Client: This site on a DUF1667 domain-containing protein from Chloroflexota mixes greasy side chains with hydroxyl groups and charges. How does a binder cover the first without stranding the others away from water?

The target: MNTTLICIVCPVSCPCDVEWTQEDGVIKVENNQCKLAFEYVEGELFDPRRMLTTSVPVDGGNWPLVSVKTHVPIPKDQMLEAMKAIEGIRAEAPIKVGDVIVPDLLGTGSDLVATRNVTTV

The starting design, a 67-residue minibinder: SNALDYFLYYFDKYVGHIKDEDDKEDALMMLEHDIDIFMKTRGKEMSEEQMKEFAEEIAKRIYDALQ

This is the structural model for those sequences.
Amino acid sequence: MNTTLICIVCPVSCPCDVEWTQEDGVIKVENNQCKLAFEYVEGELFDPRRMLTTSVPVDGGNWPLVSVKTHVPIPKDQMLEAMKAIEGIRAEAPIKVGDVIVPDLLGTGSDLVATRNVTTV
Amino acid sequence: SNALDYFLYYFDKYVGHIKDEDDKEDALMMLEHDIDIFMKTRGKEMSEEQMKEFAEEIAKRIYDALQ
Repeated sequence: MNTTLICIVCPVSCPCDVEWTQEDGVIKVENNQCKLAFEYVEGELFDPRRMLTTSVPVDGGNWPLVSVKTHVPIPKDQMLEAMKAIEGIRAEAPIKVGDVIVPDLLGTGSDLVATRNVTTV
Repeated sequence: SNALDYFLYYFDKYVGHIKDEDDKEDALMMLEHDIDIFMKTRGKEMSEEQMKEFAEEIAKRIYDALQ
């Protein structure tokens, strides 16, 4: 199989041409300018991860919602489950940027952290 | 409603040019979830200016999450 992926490891942003199979993994990477492209491409093809962002309702705050994000990327195939796990969560004011709202979301190793301050009423 | 118009406007502004289909699907999922939370909570009690700020913040956060 042949796929083109933009390597984001460095600012050069190489457009890598990748030959791969599900059985053998990454066979060949071309147009990369550095060695790190192999690891990046292998991860993107076989263990893609994404940051997740959403909002959580806030009790006792000057704002009814707090914006949150995962502090590191989580497995892409867990994004929907993560959103479902967050749906029942409420936070309590005061909240500061960086506060952990949900530690170790779905056991992924990523905390769900606040990205906005919310003061008490 | 005005709130939905702001969500769609800012989403198109910050995220509308993303080419990767999987990233587009993730972005829409995150937007839909934020809209749902807004509608289920007292977010509709925000002023029009607060709604604009919230809608733009959501779009920027979704864009940043896809980088």

Consultant: We can compare substitutions round by round, each against the running best. Every structure and binding effect here is a model's prediction, and none is an experimental finding.

Client: Binder A65, in helix 3, rests against target M51. Does A65→W improve, impair or maintain binding?

Consultant: It likely impairs it severely, and no reliable binding arrangement is predicted. The indole is probably too bulky for a spot that accommodates a methyl group.

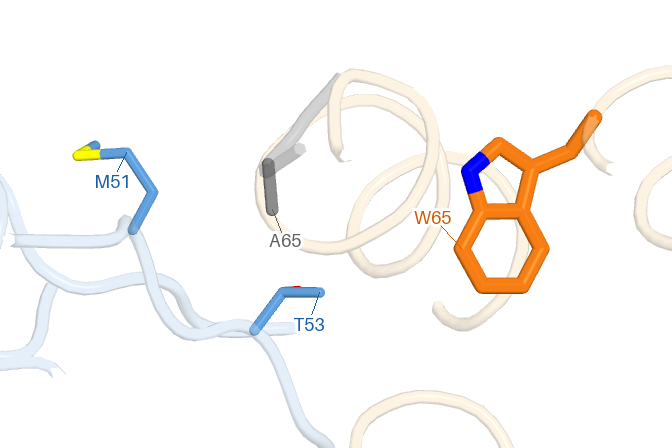
A65→W overlaid on the earlier pose, with the old side chain gray, the new one orange, and target M51 and T53 blue. Only one of the repeated predictions is pictured each time, with dashes for its possible hydrogen bonds; some don't hold up in repeat predictions, and the text doesn't count them.

Client: Binder M30, in helix 2, nestles among target L52, T53 and M83. How would binding shift with M30→E?

Consultant: It is predicted to weaken greatly, leaving the binder's placement uncertain. Burying a carboxylate in this largely nonpolar patch would plausibly cost hydration with little in return.

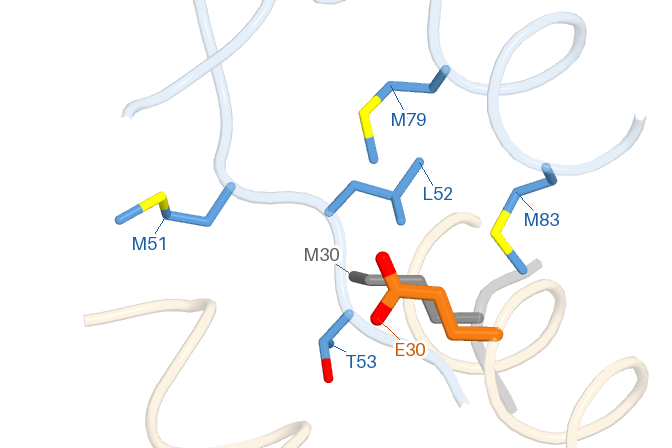
M30→E beside target L52, T53, M79 and M83.

Client: Binder T41, in helix 2, touches target P57 and L65, and binder A65 meets target M51. Would T41→Q with A65→W destabilise the complex?

Consultant: Yes, strong destabilisation is expected, with no dependable pose. The tryptophan does that alone, so we learn little about the glutamine.

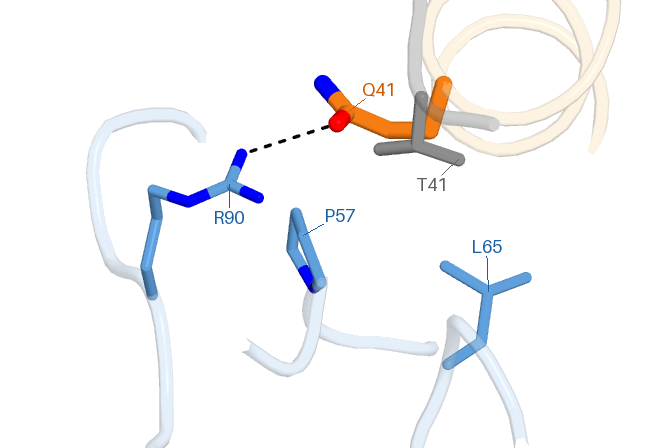
T41→Q beside target P57, L65 and R90.

Client: Binder D26 in helix 2 and E57 in helix 3 form salt bridges with target K76 and R116, respectively. What is the expected effect of D26→R with E57→Y?

Consultant: They are expected to diminish binding sharply, and no convincing complex emerges. Both bridges lose their acid, and arginine may repel the target's lysine, but the two effects cannot be separated.

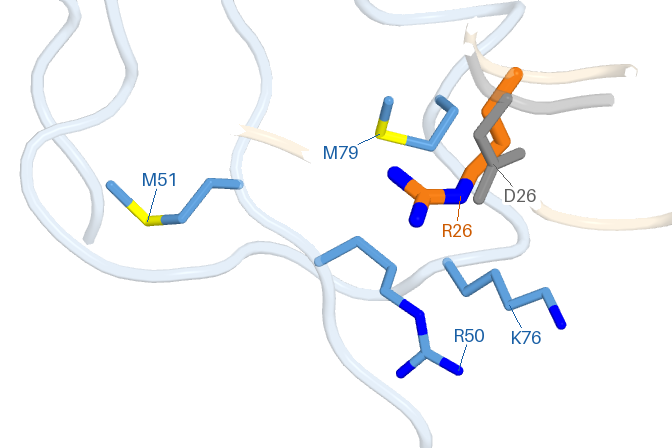
D26→R beside target R50, K76 and M79.

Client: In helix 2, binder M29 lies against target M79, L80 and M83, and binder T41 against target P57 and L65. Is complex formation favoured or disfavoured by M29→S with T41→M?

Consultant: Heavily disfavoured in the prediction, which cannot place the binder confidently. Serine probably leaves the greasy patch uncovered, though the longer side chain at 41 could also contribute.

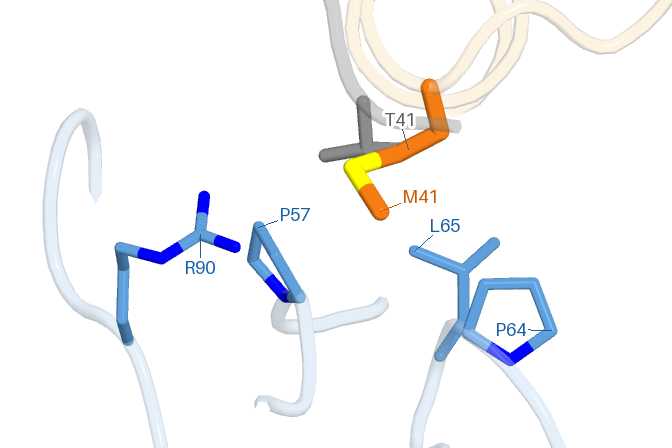
T41→M beside target P57, P64 and L65.

Client: Binder D26 pairs with target K76. Estimate what D26→E does to binding.

Consultant: It likely maintains it. In the model, E26 bridges to target R50, binder D23 gives up that partner, and binder D22 pairs with target K76. The acids seem able to trade roles. The starting design remains the running best.

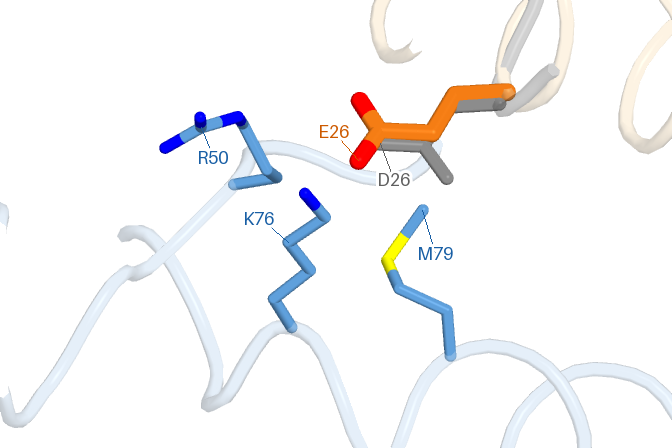
D26→E beside target R50, K76 and M79.

Client: Binder R61, in helix 3, hydrogen-bonds to target T53, S55 and the T54 backbone, and touches target S67. Binder M30 contacts target L52, T53 and M83. How would binding shift with M30→Q and R61→H?

Consultant: It is predicted to weaken greatly, with no trustworthy pose. A polar residue at 30 is again suspect, although the histidine's share is unknown.

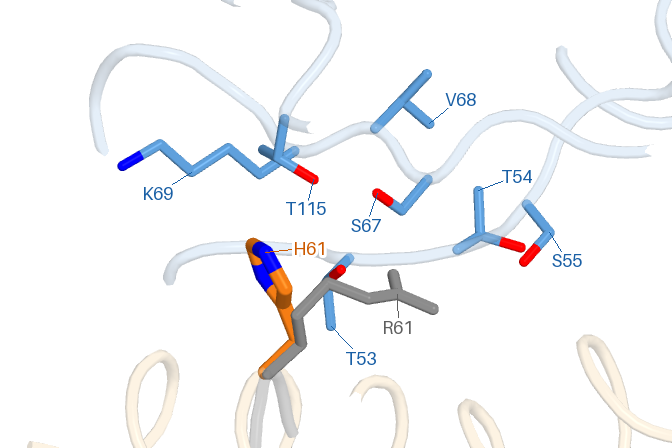
R61→H overlaid on the earlier pose, beside target T53, T54, S55 and S67.

Client: Binder I62, in helix 3, only grazes target T53. Would you expect I62→Q to destabilise the complex?

Consultant: No, predicted stability stays about the same. Glutamine grazes the same residue, suggesting a peripheral position, and the substitution is not kept.

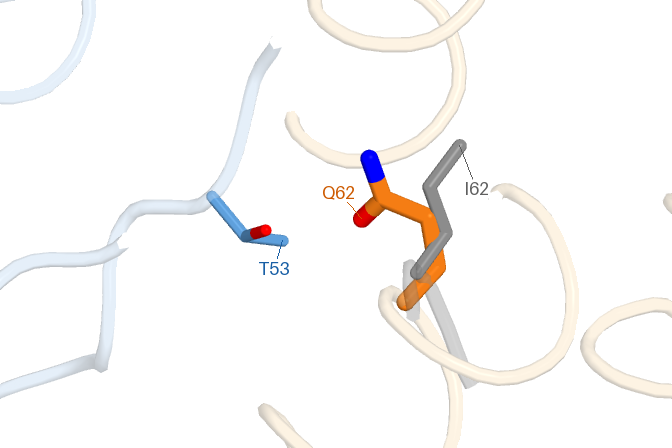
I62→Q beside target T53.

Client: Binder D23, in helix 2, forms a salt bridge with target R50, while binder I58, in helix 3, has no lasting target contact. Briefly, what should D23→T with I58→E do?

Consultant: They are expected to enhance binding, and both enter the running best. Neither new residue holds a target contact, and binder R61 loses its hydrogen bond to target S55, so the contacts do not explain the gain.

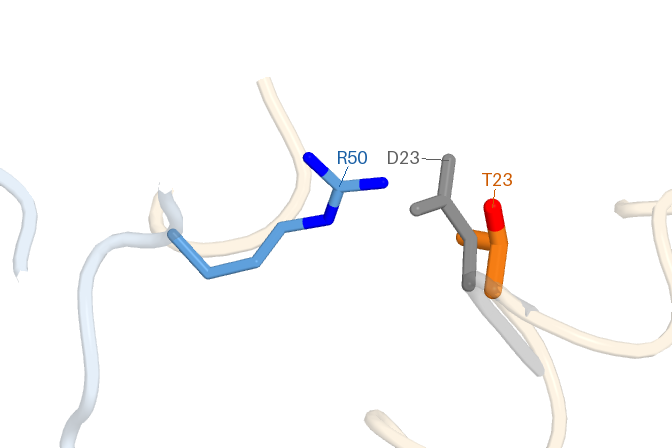
D23→T beside target R50.

Client: Binder D36, in helix 2, has no regular partner on the target. Does D36→Y favour or disfavour complex formation?

Consultant: Formation is predicted to be strongly disfavoured, with no settled arrangement. No lost contact accounts for that; perhaps the ring crowds the edge of the interface.

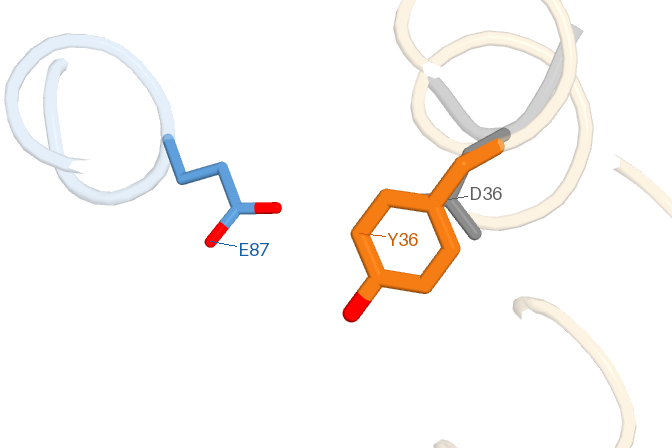
D36→Y beside target E87.

Client: Binder R61 now leans on target T53 and S67, while binder D36 remains unpartnered. Does D36→Y with R61→N improve, impair or maintain binding?

Consultant: It likely impairs it severely, and the modelled pose is again unreliable. The tyrosine suffices to explain this, so the asparagine cannot be judged here.

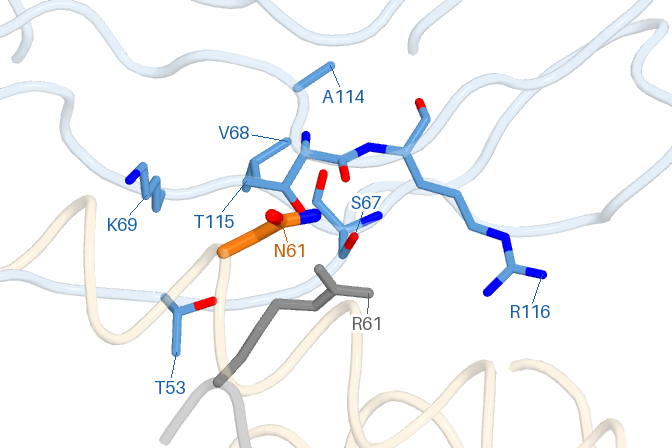
R61→N overlaid on the earlier pose, beside target T53, S67 and T115.

Client: Binder M46, in the loop after helix 2, sits on target W63 and P64, and binder E58 has no steady partner. How would binding shift with M46→I and E58→H?

Consultant: It is predicted to weaken. Isoleucine keeps only target W63, and histidine finds no lasting contact. Either substitution could be responsible.

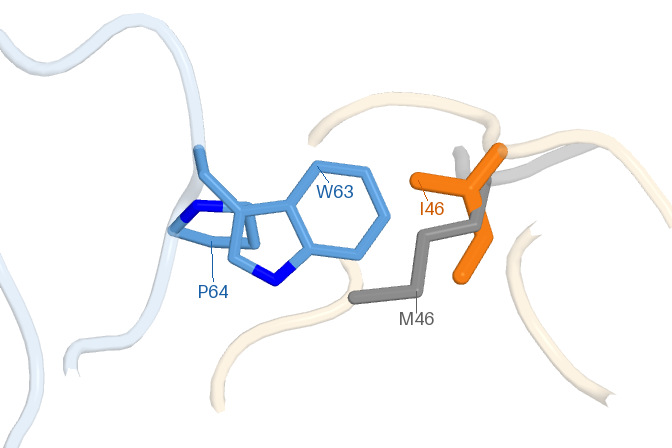
M46→I beside target W63 and P64.

Client: Would M46→G alone, at that same contact with target W63 and P64, destabilise the complex?

Consultant: No, computed stability is about unchanged, and M46 stays. Glycine just brushes target W63, while binder T41 picks up target P64. The previous loss may therefore reflect the histidine or isoleucine's branched shape more than the missing methionine.

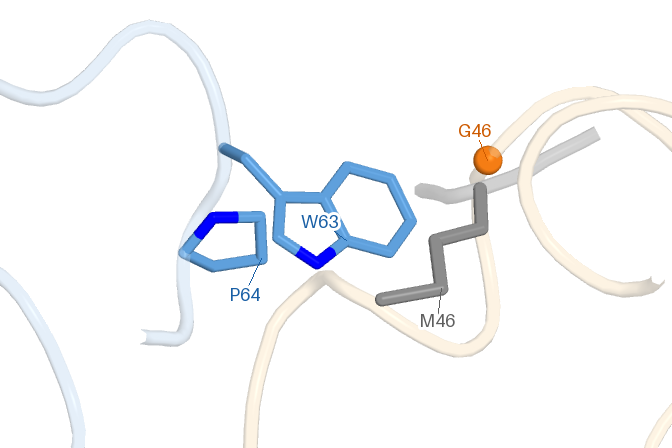
M46→G beside target W63 and P64.

Client: Binder R42, in helix 2, scarcely reaches target P64. What is the expected effect of R42→L?

Consultant: Essentially none is expected, so R42 stays. Leucine settles against target W63, P64 and L65, but binder M46 loses target P64, possibly offsetting the gain.

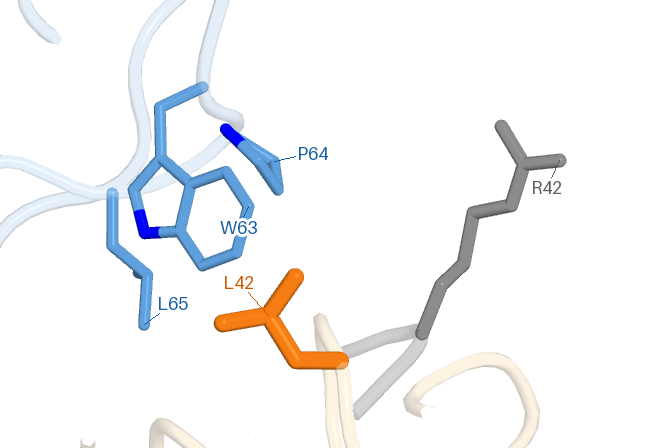
R42→L, with the old binder overlaid on the new pose, beside target W63, P64 and L65.

Client: Binder T23 has no lasting target contact, and binder R61 touches target T53 and S67. Is complex formation favoured or disfavoured by T23→D with R61→N?

Consultant: Favoured, by prediction, and both join the running best. The restored D23 has no steady partner, N61 rests on target T53, and binder R42 gains a hydrogen bond to the target V58 backbone. A shorter side chain at 61 may let the binder reseat, but neither substitution is isolated.

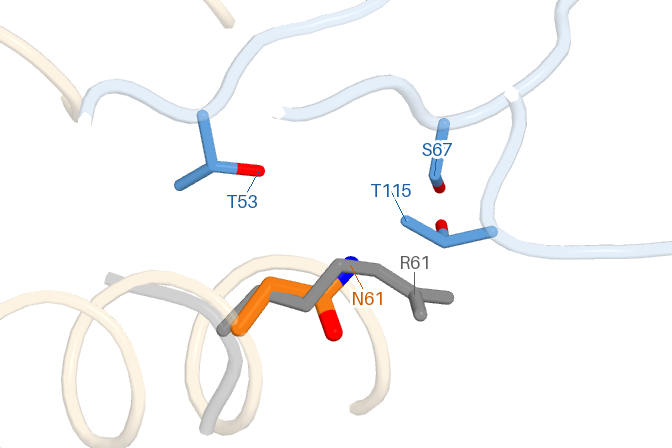
R61→N beside target T53, S67 and T115.

Client: Binder E45, ending helix 2, touches target P64, and binder F54, in helix 3, covers target S55, W63 and L65. Estimate the effect of E45→D with F54→S.

Consultant: They are predicted to impair binding. Aspartate loses the contact, and serine only skims target W63. Losing the ring's nonpolar coverage is a plausible cause, though the shorter acid may matter too.

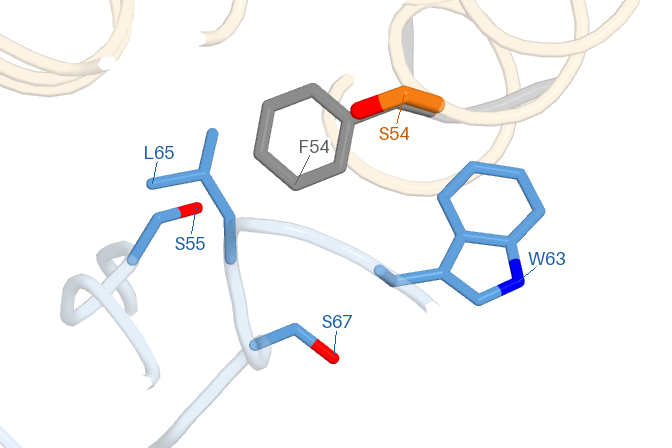
F54→S beside target S55, W63 and L65.

Client: Binder R42 now touches target P57 and P64, bonds to the target's V58 backbone, pairs with its D59 and lies near its R90. How would binding shift with R42→T?

Consultant: It would probably not shift, by prediction, and R42 stays. Threonine holds no target contact. Arginine's attractions may be offset by desolvation and repulsion from target R90.

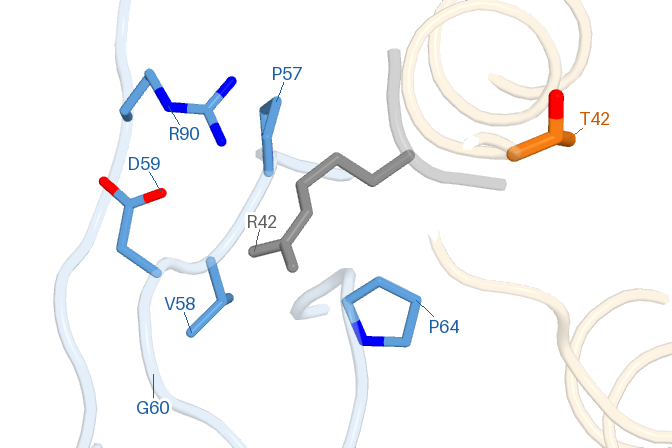
R42→T beside target P57, V58, D59, P64 and R90.

Client: Binder F54 covers target S55, W63 and L65, and binder N61 meets target T53. Would F54→Y with N61→L destabilise the complex?

Consultant: No, modelled stability stays about level. Tyrosine keeps target W63 and L65 and hydrogen-bonds to target S55 and the S67 backbone, while leucine touches target T53 and T115. The new bonds may merely replace bonds to water. Neither substitution is kept.

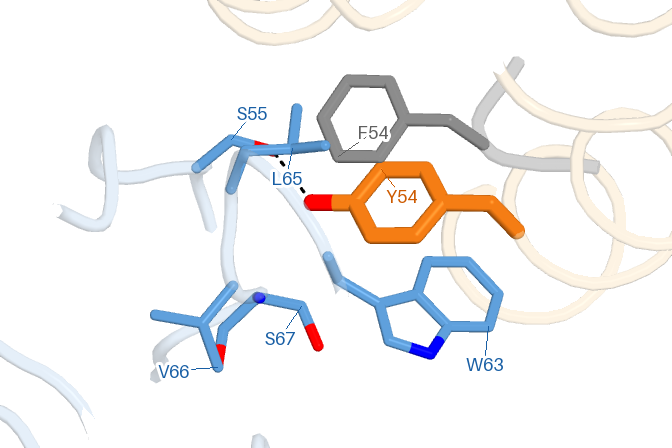
F54→Y beside target S55, W63, L65 and S67.

Client: Binder E58 now hydrogen-bonds to target S67. In short, what is the expected effect of E58→M?

Consultant: It is expected to enhance binding and is carried forward. Methionine lies against target S67 and binder E57 takes over the hydrogen bond, although binder D34 loses its bonds to target S55. A flexible, uncharged chain may be cheaper to bury here than a carboxylate. Greasiness alone seems insufficient, since isoleucine's removal is part of an earlier gain.

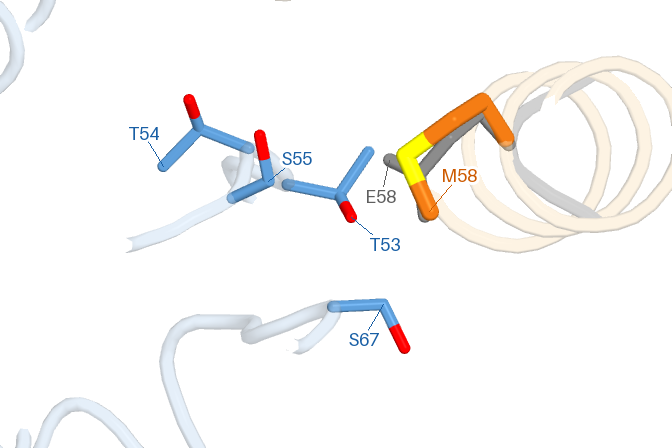
E58→M beside target T53, T54, S55 and S67.

Client: Which design is best overall?

Consultant: This last one, predicted to bind far better than the start, with a confidently modelled interface. Its net substitutions are I58→M and R61→N.

Its sequence: SNALDYFLYYFDKYVGHIKDEDDKEDALMMLEHDIDIFMKTRGKEMSEEQMKEFAEEMAKNIYDALQ

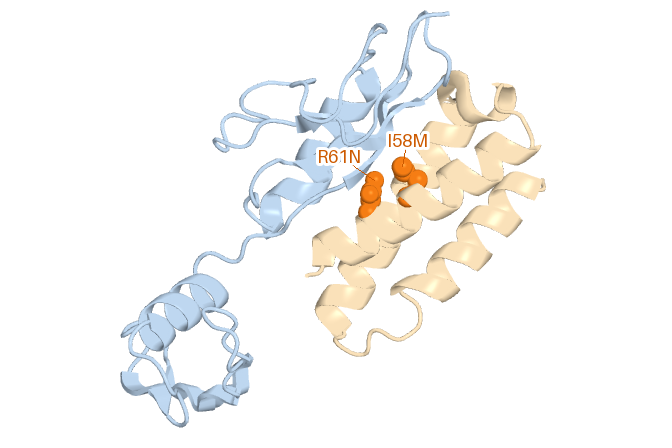
The final complex, with the target pale blue, the binder pale orange and side chains that differ from the start as orange spheres.

Client: What does this target want from a binder?

Consultant: The predictions favour a nonpolar centre on helix 2, with binder M29 and M30 covering target L52, M79, L80 and M83; the evidence is most direct for M30. Beside them, binder H33 hydrogen-bonds to target T54, though no round varies it. Paired substitutions point to an aromatic ring at binder 54, over target W63 and L65, and to acids at binder 26, facing target R50 and K76, and binder 57, facing target R116. Near target T53 and S67, the best model has methionine at binder 58 and asparagine at 61. Binder positions 42, 46 and 62 each tolerate some change.

The predictions argue against a bulky ring at binder 65, tyrosine at 36, and an acid or probably any polar residue at 30. They also caution against chasing extra contacts, which can leave expected binding unchanged.